# Mutating a nanobody against a MacB-like periplasmic core domain

The target is a MacB-like periplasmic core domain-containing protein from Streptomyces, possibly just one domain of it. The site spans several strands and their neighbouring loops.

Target: MLAMAFSSTLVFMHTSEDHAGDRRRRAGIVADQVISAPDGLPSGTAARAGSVRGVAASVGLLRTGVLVPVGSGDGRWLRTASTQGVSGSGRDLAAVQDLDVRKGRLDALGPGRVAVDELLAKAAHARVGRRLALHLPDGTRLSTTVVAIYGRGLGIAELTLPRAALAGRVTSSFDSDVLVRDAEGADRKAVAAALGRSVSRSPTGTAKRRPRTRTGS

Starting nanobody: DVQLVESGGGLVQPGGSLRLSCAASGDISSFDLVGWYRQAPGKQRELVATISSSGKALYADSVKGRFTISRDNAKNTVYLQMNSLRPEDTAVYYCNAQLFDAARGIRDYWGQGTLVTVSS

Backbone model:
Amino acid sequence: MLAMAFSSTLVFMHTSEDHAGDRRRRAGIVADQVISAPDGLPSGTAARAGSVRGVAASVGLLRTGVLVPVGSGDGRWLRTASTQGVSGSGRDLAAVQDLDVRKGRLDALGPGRVAVDELLAKAAHARVGRRLALHLPDGTRLSTTVVAIYGRGLGIAELTLPRAALAGRVTSSFDSDVLVRDAEGADRKAVAAALGRSVSRSPTGTAKRRPRTRTGS
Amino acid sequence: DVQLVESGGGLVQPGGSLRLSCAASGDISSFDLVGWYRQAPGKQRELVATISSSGKALYADSVKGRFTISRDNAKNTVYLQMNSLRPEDTAVYYCNAQLFDAARGIRDYWGQGTLVTVSS
Repeated sequence: MLAMAFSSTLVFMHTSEDHAGDRRRRAGIVADQVISAPDGLPSGTAARAGSVRGVAASVGLLRTGVLVPVGSGDGRWLRTASTQGVSGSGRDLAAVQDLDVRKGRLDALGPGRVAVDELLAKAAHARVGRRLALHLPDGTRLSTTVVAIYGRGLGIAELTLPRAALAGRVTSSFDSDVLVRDAEGADRKAVAAALGRSVSRSPTGTAKRRPRTRTGS
Repeated sequence: DVQLVESGGGLVQPGGSLRLSCAASGDISSFDLVGWYRQAPGKQRELVATISSSGKALYADSVKGRFTISRDNAKNTVYLQMNSLRPEDTAVYYCNAQLFDAARGIRDYWGQGTLVTVSS
């Protein structure tokens, strides 16, 4: 679990963490349903899933890289951090993804605000209530306030931002996943079937390859 | 799988110029960021410049105004034009490509490096 120095050893950590990161990312999922597609999901998919009877929360995840200053003083340098842009509230996110919040509150996530993995936070000297400068791939600089620090960032995402902060600023507007919490008492198989029907319909009327839905893992 | 090969390094006097090239074996347009890092002996590897798939460039403060990154997708090549070189620019320069993978986070591909020496 230990983060290594941000030098040549970072290259080794990326390779090893790719395999371990897949397991940790999946271990943090507490959603009842996970919707995904090989080419990604249109940006409206989370909203459509959220309208299905029996769904209590629906969160879309836009994944990207964001550049973060790390180090101190004259030794500062930019590091690319794995980033998830989330649709919906921090409360909705907590219902479908267990980030293991250590400091602050995830439900404070909103415009101009960020949640940060604790290892990245240490490297960037980020603290709850303090500003953290981010550089988006399109060159945009975001000044954000840190509202939470969480422990399960490896394998999930090192940064968590509102999706709206990333929209139009990264190469893809497609979500990698939509995470769904069923309403209490709902028939999980019926909800999954209804989700499959809902997310396969296009708002433009164009039929496309059907996304797959799966009961929570 | 993707191979990155740097060229264009060498010995140059202060104030001189060099152009580095990074040829990719795969489709360079498929990467989210492609760029250049450098590492001097005993120092940590630092970002020099990176360019996104949309063509937007970011530079380290130490090289702004002196270095220019560009890419040619048809040739699968990324360039770093280095002008007004200083002795502190002496380092091994590495090409890097990053893919933002939903399942794995950020995947890095590295070249072997090309040495740039700025000295009288």

Numbering is sequential along each chain, with no antibody scheme. Initially, the binder's CDR3 loop lays Gln98, Phe100 and Ile106 on the target strands around Gly65 and Thr80, while its framework meets target Trp77 and Leu78. All structures and outcomes here are computed, not measured.

## Round 1: L58T

Binder Leu58, in CDR2, grazes target Leu67 and His135. Does L58T strengthen the binder's hold?

Prediction: No, binding gets much weaker. The variant has no reliable pose. Threonine is shorter and more polar, so it may cover this partly hydrophobic patch poorly.

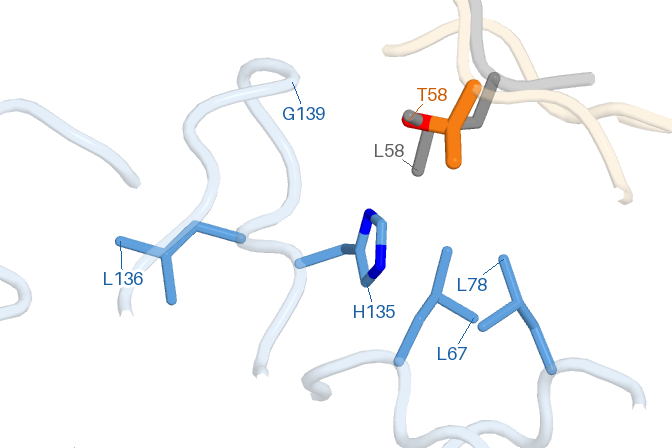
L58T near target Leu67, Leu78 and His135, with the old side chain gray, the new one orange and target residues blue. Throughout, dashed lines are the polar contacts of just the one model drawn; some don't hold up in repeat predictions, and the text doesn't count them.

## Round 2: R104K + G105L + I106A

In the binder's CDR3, Arg104 and Gly105 make no lasting contact, while Ile106 rests on target Gly65 and Ser82. True or false: these mutations would boost affinity.

Prediction: False; affinity drops sharply. No dependable pose emerges. Alanine may give up useful packing and leucine may restrict the loop, but this round cannot separate the three mutations.

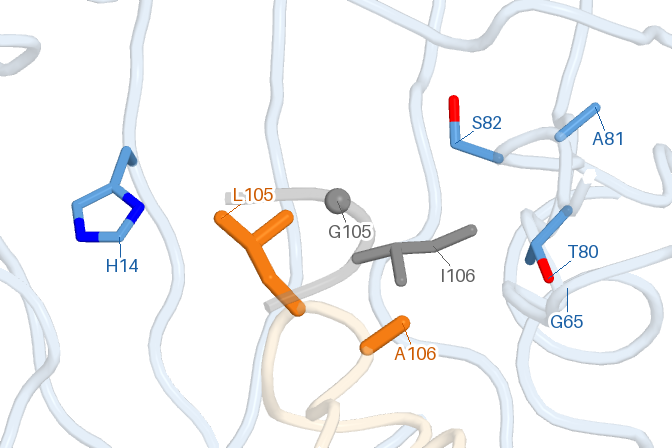
I106A and G105L with target Gly65, Thr80 and Ser82.

## Round 3: I106F

Binder Ile106, lying against target Gly65 and Ser82, now changes alone. Would you say I106F hurts or helps binding?

Prediction: It hurts badly. The binder cannot be placed with confidence. An aromatic ring is also hydrophobic, but probably has the wrong size or shape for this spot.

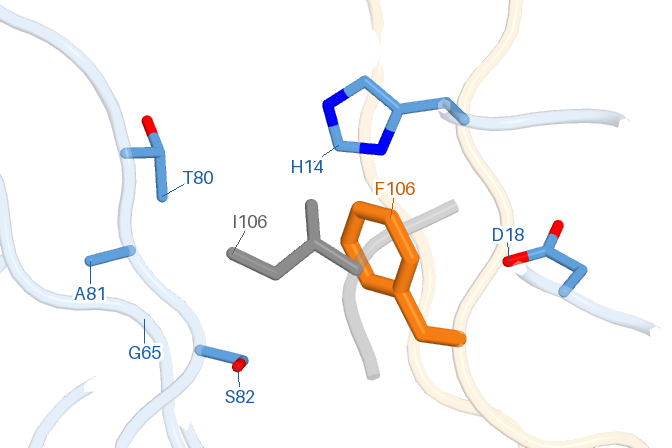
I106F laid onto the earlier pose, near target Gly65 and Ser82.

## Round 4: F100G

Binder Phe100, in CDR3, sits against target Thr64, Gly65, Thr80 and Pro137. A colleague thinks F100G binds more poorly than the best design so far. Do you agree?

Prediction: Yes, it binds far more poorly. The pose becomes uncertain. Glycine removes the ring and adds flexibility, likely costing the loop an anchor.

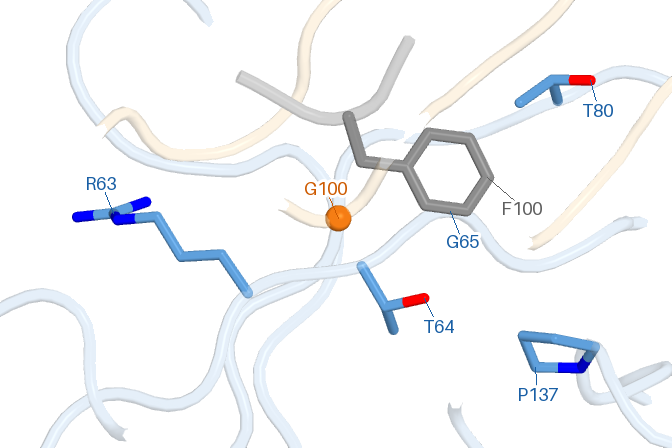
F100G with target Thr64, Gly65, Thr80 and Pro137.

## Round 5: A102S

Binder Ala102, in CDR3, brushes target Arg63 and Ser176. Does A102S strengthen the binder's hold?

Prediction: Yes, binding strengthens, and A102S is carried forward. Ser102 lightly touches the same residues, plus target Ser172 and Phe174. The pose shifts: binder Ser54 gains a hydrogen bond to the backbone of target Asp138, while binder Lys56 stops packing on that residue. A small hydroxyl plausibly suits these polar surroundings, though the shift may also contribute.

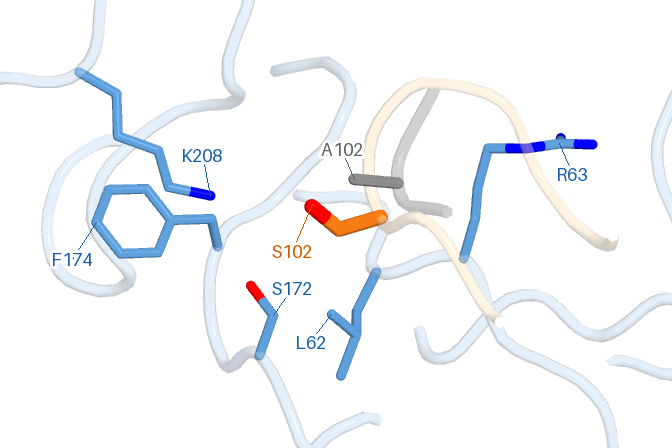
A102S near target Arg63, Ser172 and Phe174, with the old binder laid onto the new pose.

## Round 6: L33I + S52N + R104Y

Binder Leu33 (CDR1) leans on target Leu67, binder Ser52 (CDR2) meets target Asp138, and binder Arg104 has no regular partner. True or false: this trio would raise affinity.

Prediction: False; affinity falls steeply. There is no trustworthy pose to inspect. Altered branching at 33 or added bulk at 52 could disturb the fit, but the cause is unresolved.

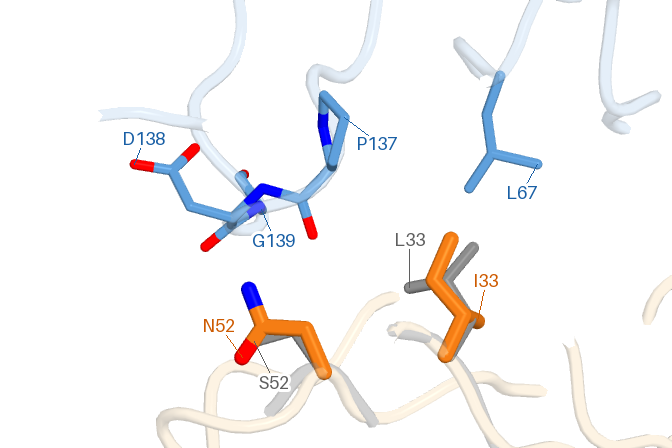
S52N and L33I laid onto the earlier pose, near target Leu67 and Asp138.

## Round 7: T50L

Binder Thr50, in CDR2, just reaches target Leu67. Does T50L hurt or help binding?

Prediction: It hurts. Leu50 still only grazes target Leu67, and the pose moves. Binder Leu58 gains packing on target Gly139, but binder Leu33, Glu46 and Ser54 lose their respective contacts with target Leu67, Trp77 and Asp138. The larger side chain seems to displace its neighbours.

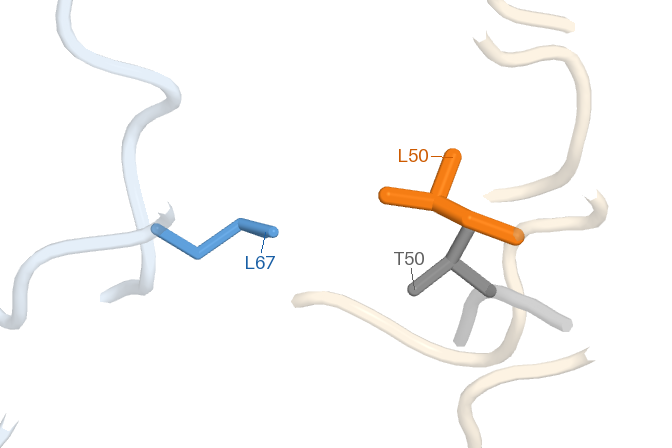
T50L beside target Leu67.

## Round 8: A103V

Binder Ala103, in CDR3, skims target Pro38, Gly40 and Ser176. My colleague expects A103V to bind more poorly than the best design so far. What is your opinion?

Prediction: No, it binds much more strongly, and A103V is kept. Val103 packs against target Gly40 and Ser176. Binder Ser102 now nestles against target Ser172, and binder Arg104 hydrogen-bonds to the backbone of target Pro38. Valine probably fills a small gap and steadies the loop on either side.

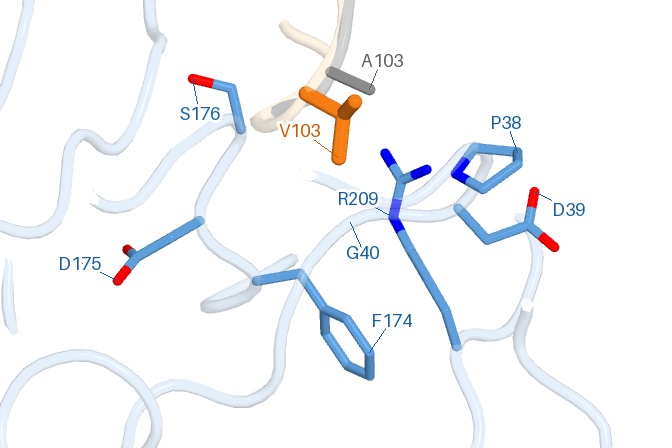
A103V with target Pro38, Gly40 and Ser176.

## Round 9: L33P + Q98N + F100Y

Binder Leu33 touches target Leu67, binder Gln98 hydrogen-bonds to target Thr80, and binder Phe100 covers the patch around target Gly65 and Pro137. Do these mutations tighten the hold?

Prediction: No, binding gets far weaker. No pose is convincing. Proline constrains the backbone, asparagine shortens the reach, and tyrosine adds a hydroxyl that needs room; any could be responsible.

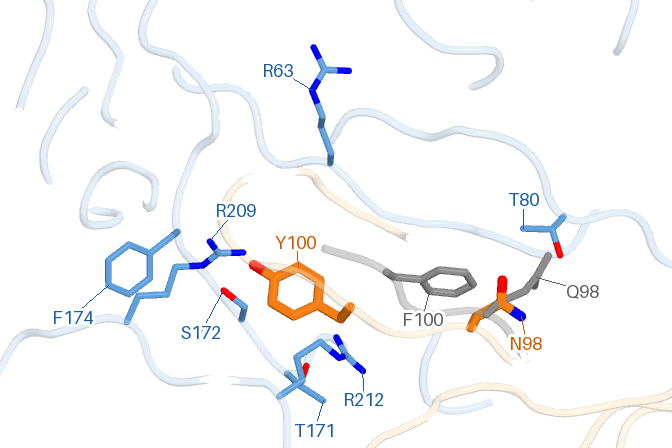
F100Y and Q98N laid onto the earlier pose, with target Arg63, Thr80 and Thr171.

## Round 10: L33T

Binder Leu33 makes a hydrophobic contact with target Leu67. True or false: L33T would boost affinity.

Prediction: False; affinity goes down. Thr33 keeps no consistent contact, probably because it is too short and polar to pair with the target's leucine.

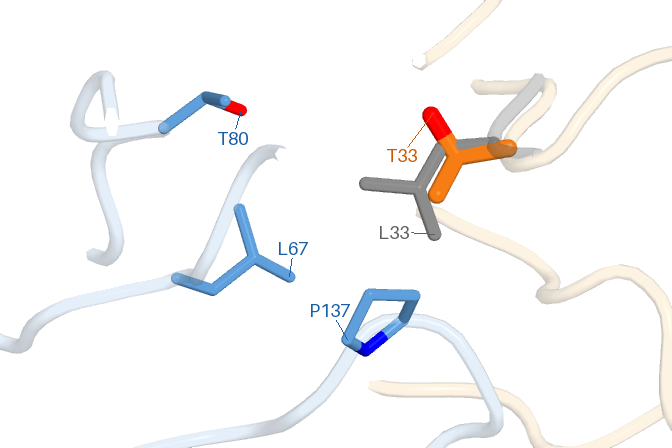
L33T with target Leu67, Thr80 and Pro137.

## Round 11: S30N + F100I + D101F

Binder Ser30 (CDR1) grazes target Arg212, and binder Asp101 (CDR3) brushes target Arg63 and Arg209. Binder Phe100 lies on the patch around target Gly65. Do these mutations hurt or help binding?

Prediction: They hurt greatly. The pose is unresolved. Losing the flat ring, or a negative charge near arginines, might matter, but neither is isolated here.

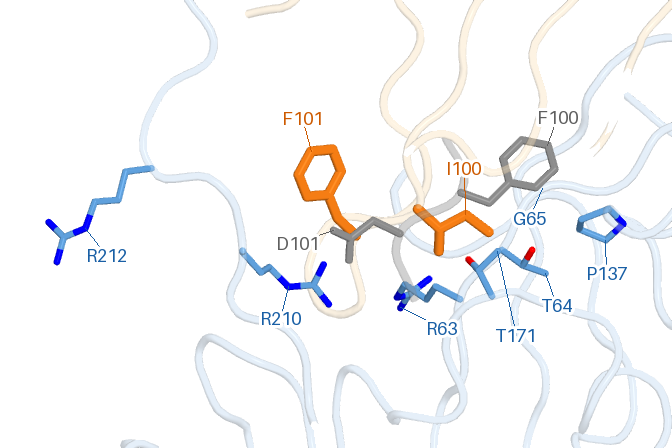
F100I and D101F with target Arg63, Gly65 and Pro137.

## Round 12: G105L

Binder Gly105 makes slight contact with target Arg63. Is it true, as my colleague thinks, that G105L binds more poorly than the best design so far?

Prediction: Yes, by a wide margin. Leu105 finds no stable partner, and the pose shifts. Despite some new packing elsewhere, the backbone hydrogen bond between binder Ser102 and target Arg63 disappears, as does the bond from binder Ser54 to target Asp138. Glycine may permit a loop shape that leucine resists.

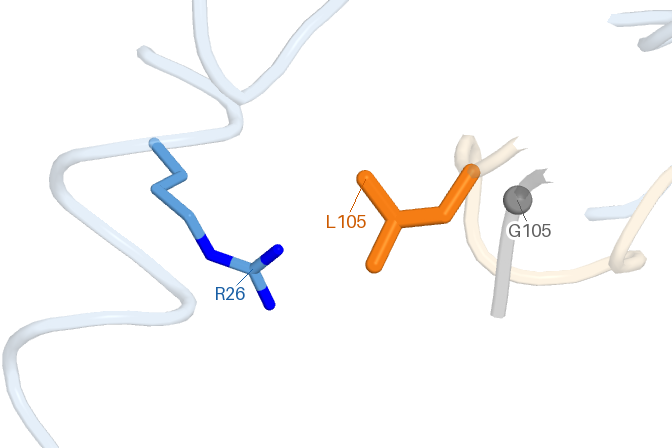
G105L with target Arg26, the old binder laid onto the new pose.

## Round 13: S102W + R104L + G105D

Binder Ser102 hydrogen-bonds to target Ser172 and the backbones of target Arg63 and Phe174. Binder Arg104 bonds to target Pro38 and forms a salt bridge with target Asp39, while binder Gly105 skims target Arg63. Does this combination strengthen the hold?

Prediction: No, binding weakens drastically. The binder finds no reliable placement. Tryptophan may crowd the site, leucine cannot form a salt bridge, and aspartate may strain the loop; their shares are unknown.

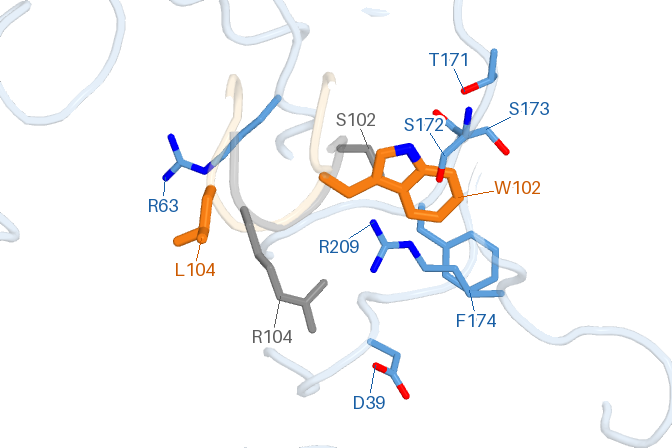
S102W and R104L laid onto the earlier pose, near target Asp39, Arg63 and Ser172.

## Round 14: S102Y

Besides making those hydrogen bonds, binder Ser102 fits against target Leu62 and Ser172. True or false: S102Y would raise affinity.

Prediction: False; affinity goes far down. Tyr102 retains packing on target Ser172 but none of the hydrogen bonds. Binder Leu58 gains contact with target Leu67, yet binder Val103 loses its packing and binder Arg104 its bond to target Pro38. The ring likely pushes the loop out of place.

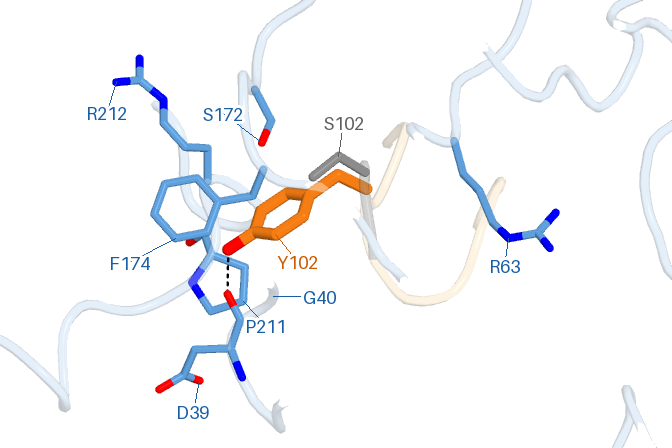
S102Y with target Gly40, Arg63, Ser172 and Phe174.

## Round 15: S54A + R107A + D108N

Binder Ser54, in CDR2, hydrogen-bonds to the backbone of target Asp138. Binder Arg107 and Asp108, in CDR3, have no persistent target contact. Do these mutations hurt or help binding?

Prediction: They help, and all three are carried forward. Ala54 only brushes target Asp138, and Ala107 and Asn108 remain without partners. In the binder's framework, Leu47 and Ala60 gain packing on target Trp77, and Asp61 forms a backbone-to-backbone hydrogen bond with target Arg76. These gains may outweigh the lost bond, but the contacts do not reveal which mutation produces them.

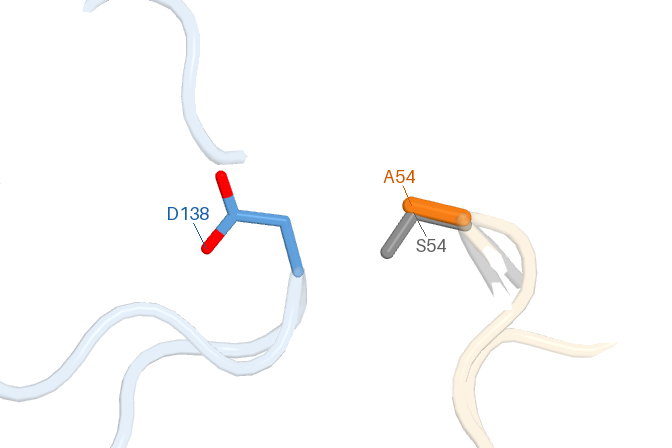
S54A beside target Asp138.

## Round 16: S30R

Binder Ser30 now has no lasting target contact. My colleague suspects S30R binds more poorly than the best design so far. Is that so?

Prediction: No, binding is comparable, and the mutation is not kept. Arg30 also lacks a partner, suggesting this position contributes little.

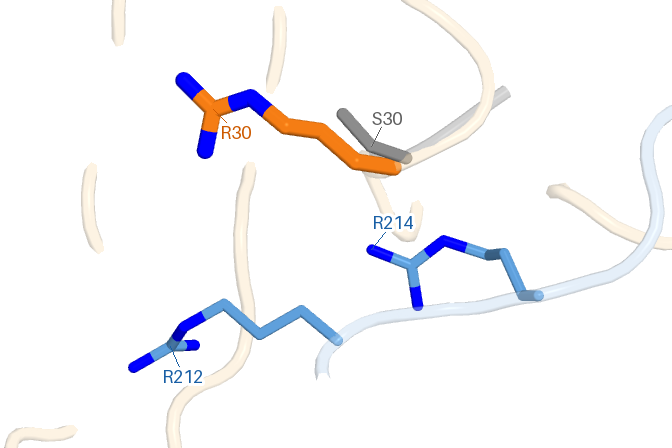
S30R with target Arg212 and Arg214.

## Round 17: S30A + D101S + S102L

Binder Ser30 is unengaged, binder Asp101 grazes target Arg63, and binder Ser102 bonds to target Arg63, Ser172 and Phe174. Do these mutations strengthen the hold?

Prediction: No, binding gets weaker. Ala30 stays unengaged and Ser101 makes only light contacts. In a shifted pose, Leu102 packs against target Gly40, Phe174 and Ser176 without serine's hydrogen bonds, and binder Arg104 approaches the like-charged target Arg63. Lost bonds and repulsion are plausible causes, though no mutation is isolated.

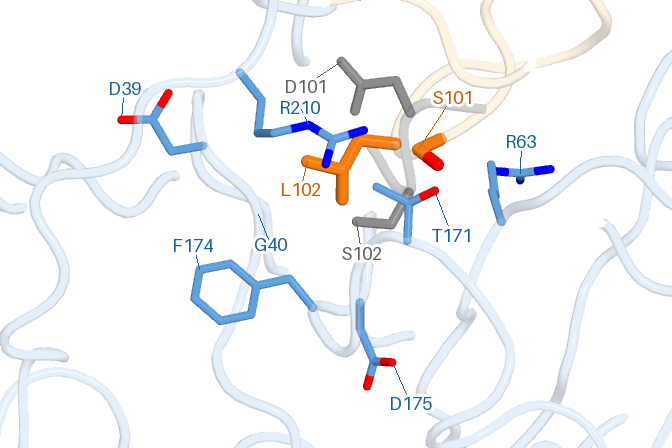
S102L and D101S with target Gly40, Arg63 and Phe174.

## Round 18: I106A

Binder Ile106 still rests on target Gly65 and Ser82. True or false: I106A alone would boost affinity.

Prediction: False; affinity drops sharply. Ala106 loses those contacts, the pose shifts, and the framework's recent gains at target Trp77 and Arg76 vanish. Since phenylalanine also fares poorly, this position seems to need isoleucine's intermediate size.

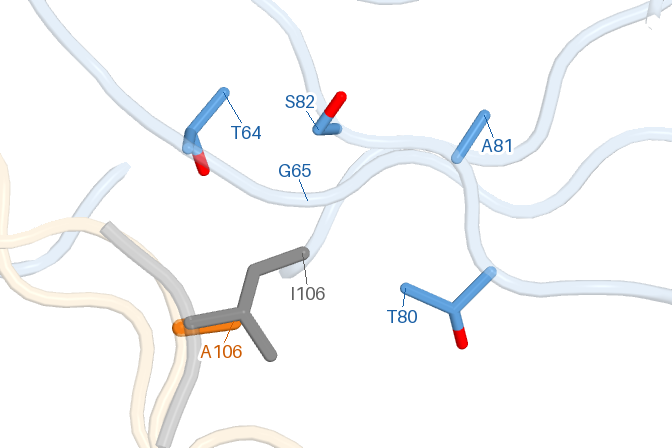
I106A with target Gly65, Thr80 and Ser82.

## The final design

The best design overall comes from round 15 and carries S54A + A102S + A103V + R107A + D108N. It is predicted to bind far better than the start, with a confidently modelled interface.

Final nanobody: DVQLVESGGGLVQPGGSLRLSCAASGDISSFDLVGWYRQAPGKQRELVATISSAGKALYADSVKGRFTISRDNAKNTVYLQMNSLRPEDTAVYYCNAQLFDSVRGIANYWGQGTLVTVSS

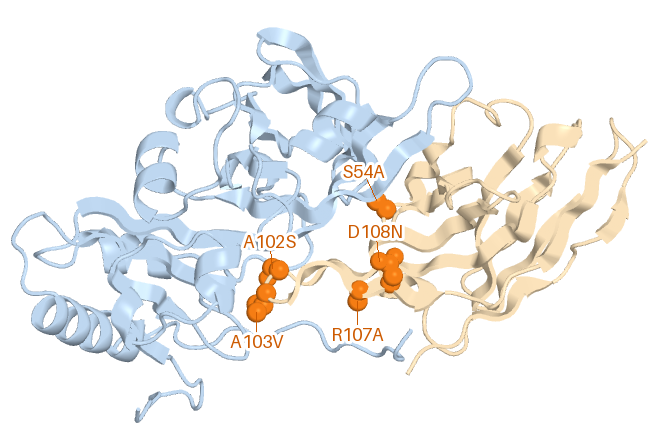
The final complex, with the target pale blue, the binder pale orange and side chains that differ from the start as orange spheres.

## What does this target want from a binder?

The predictions favor a closely fitted CDR3. Against the target strands, they favor phenylalanine's ring at binder position 100 and a medium, branched hydrophobe at 106, with binder Gln98 bonding to target Thr80. Between those anchors, they favor a small hydrogen-bonding serine at 102, a compact valine at 103 and glycine at 105. In this arrangement, binder Arg104 pairs with target Asp39.

Outside CDR3, leucine is favored over threonine at binder positions 33 and 58, facing target Leu67 and Leu78 respectively. Framework contacts around target Trp77 accompany better predicted binding, while binder position 30 appears tolerant.

The predictions argue against bulk at binder positions 50, 102 and 105, an aromatic ring at 106, and trimming the side chains at 100 or 106. Added size improves predicted binding where a gap seems to await it, as at 103.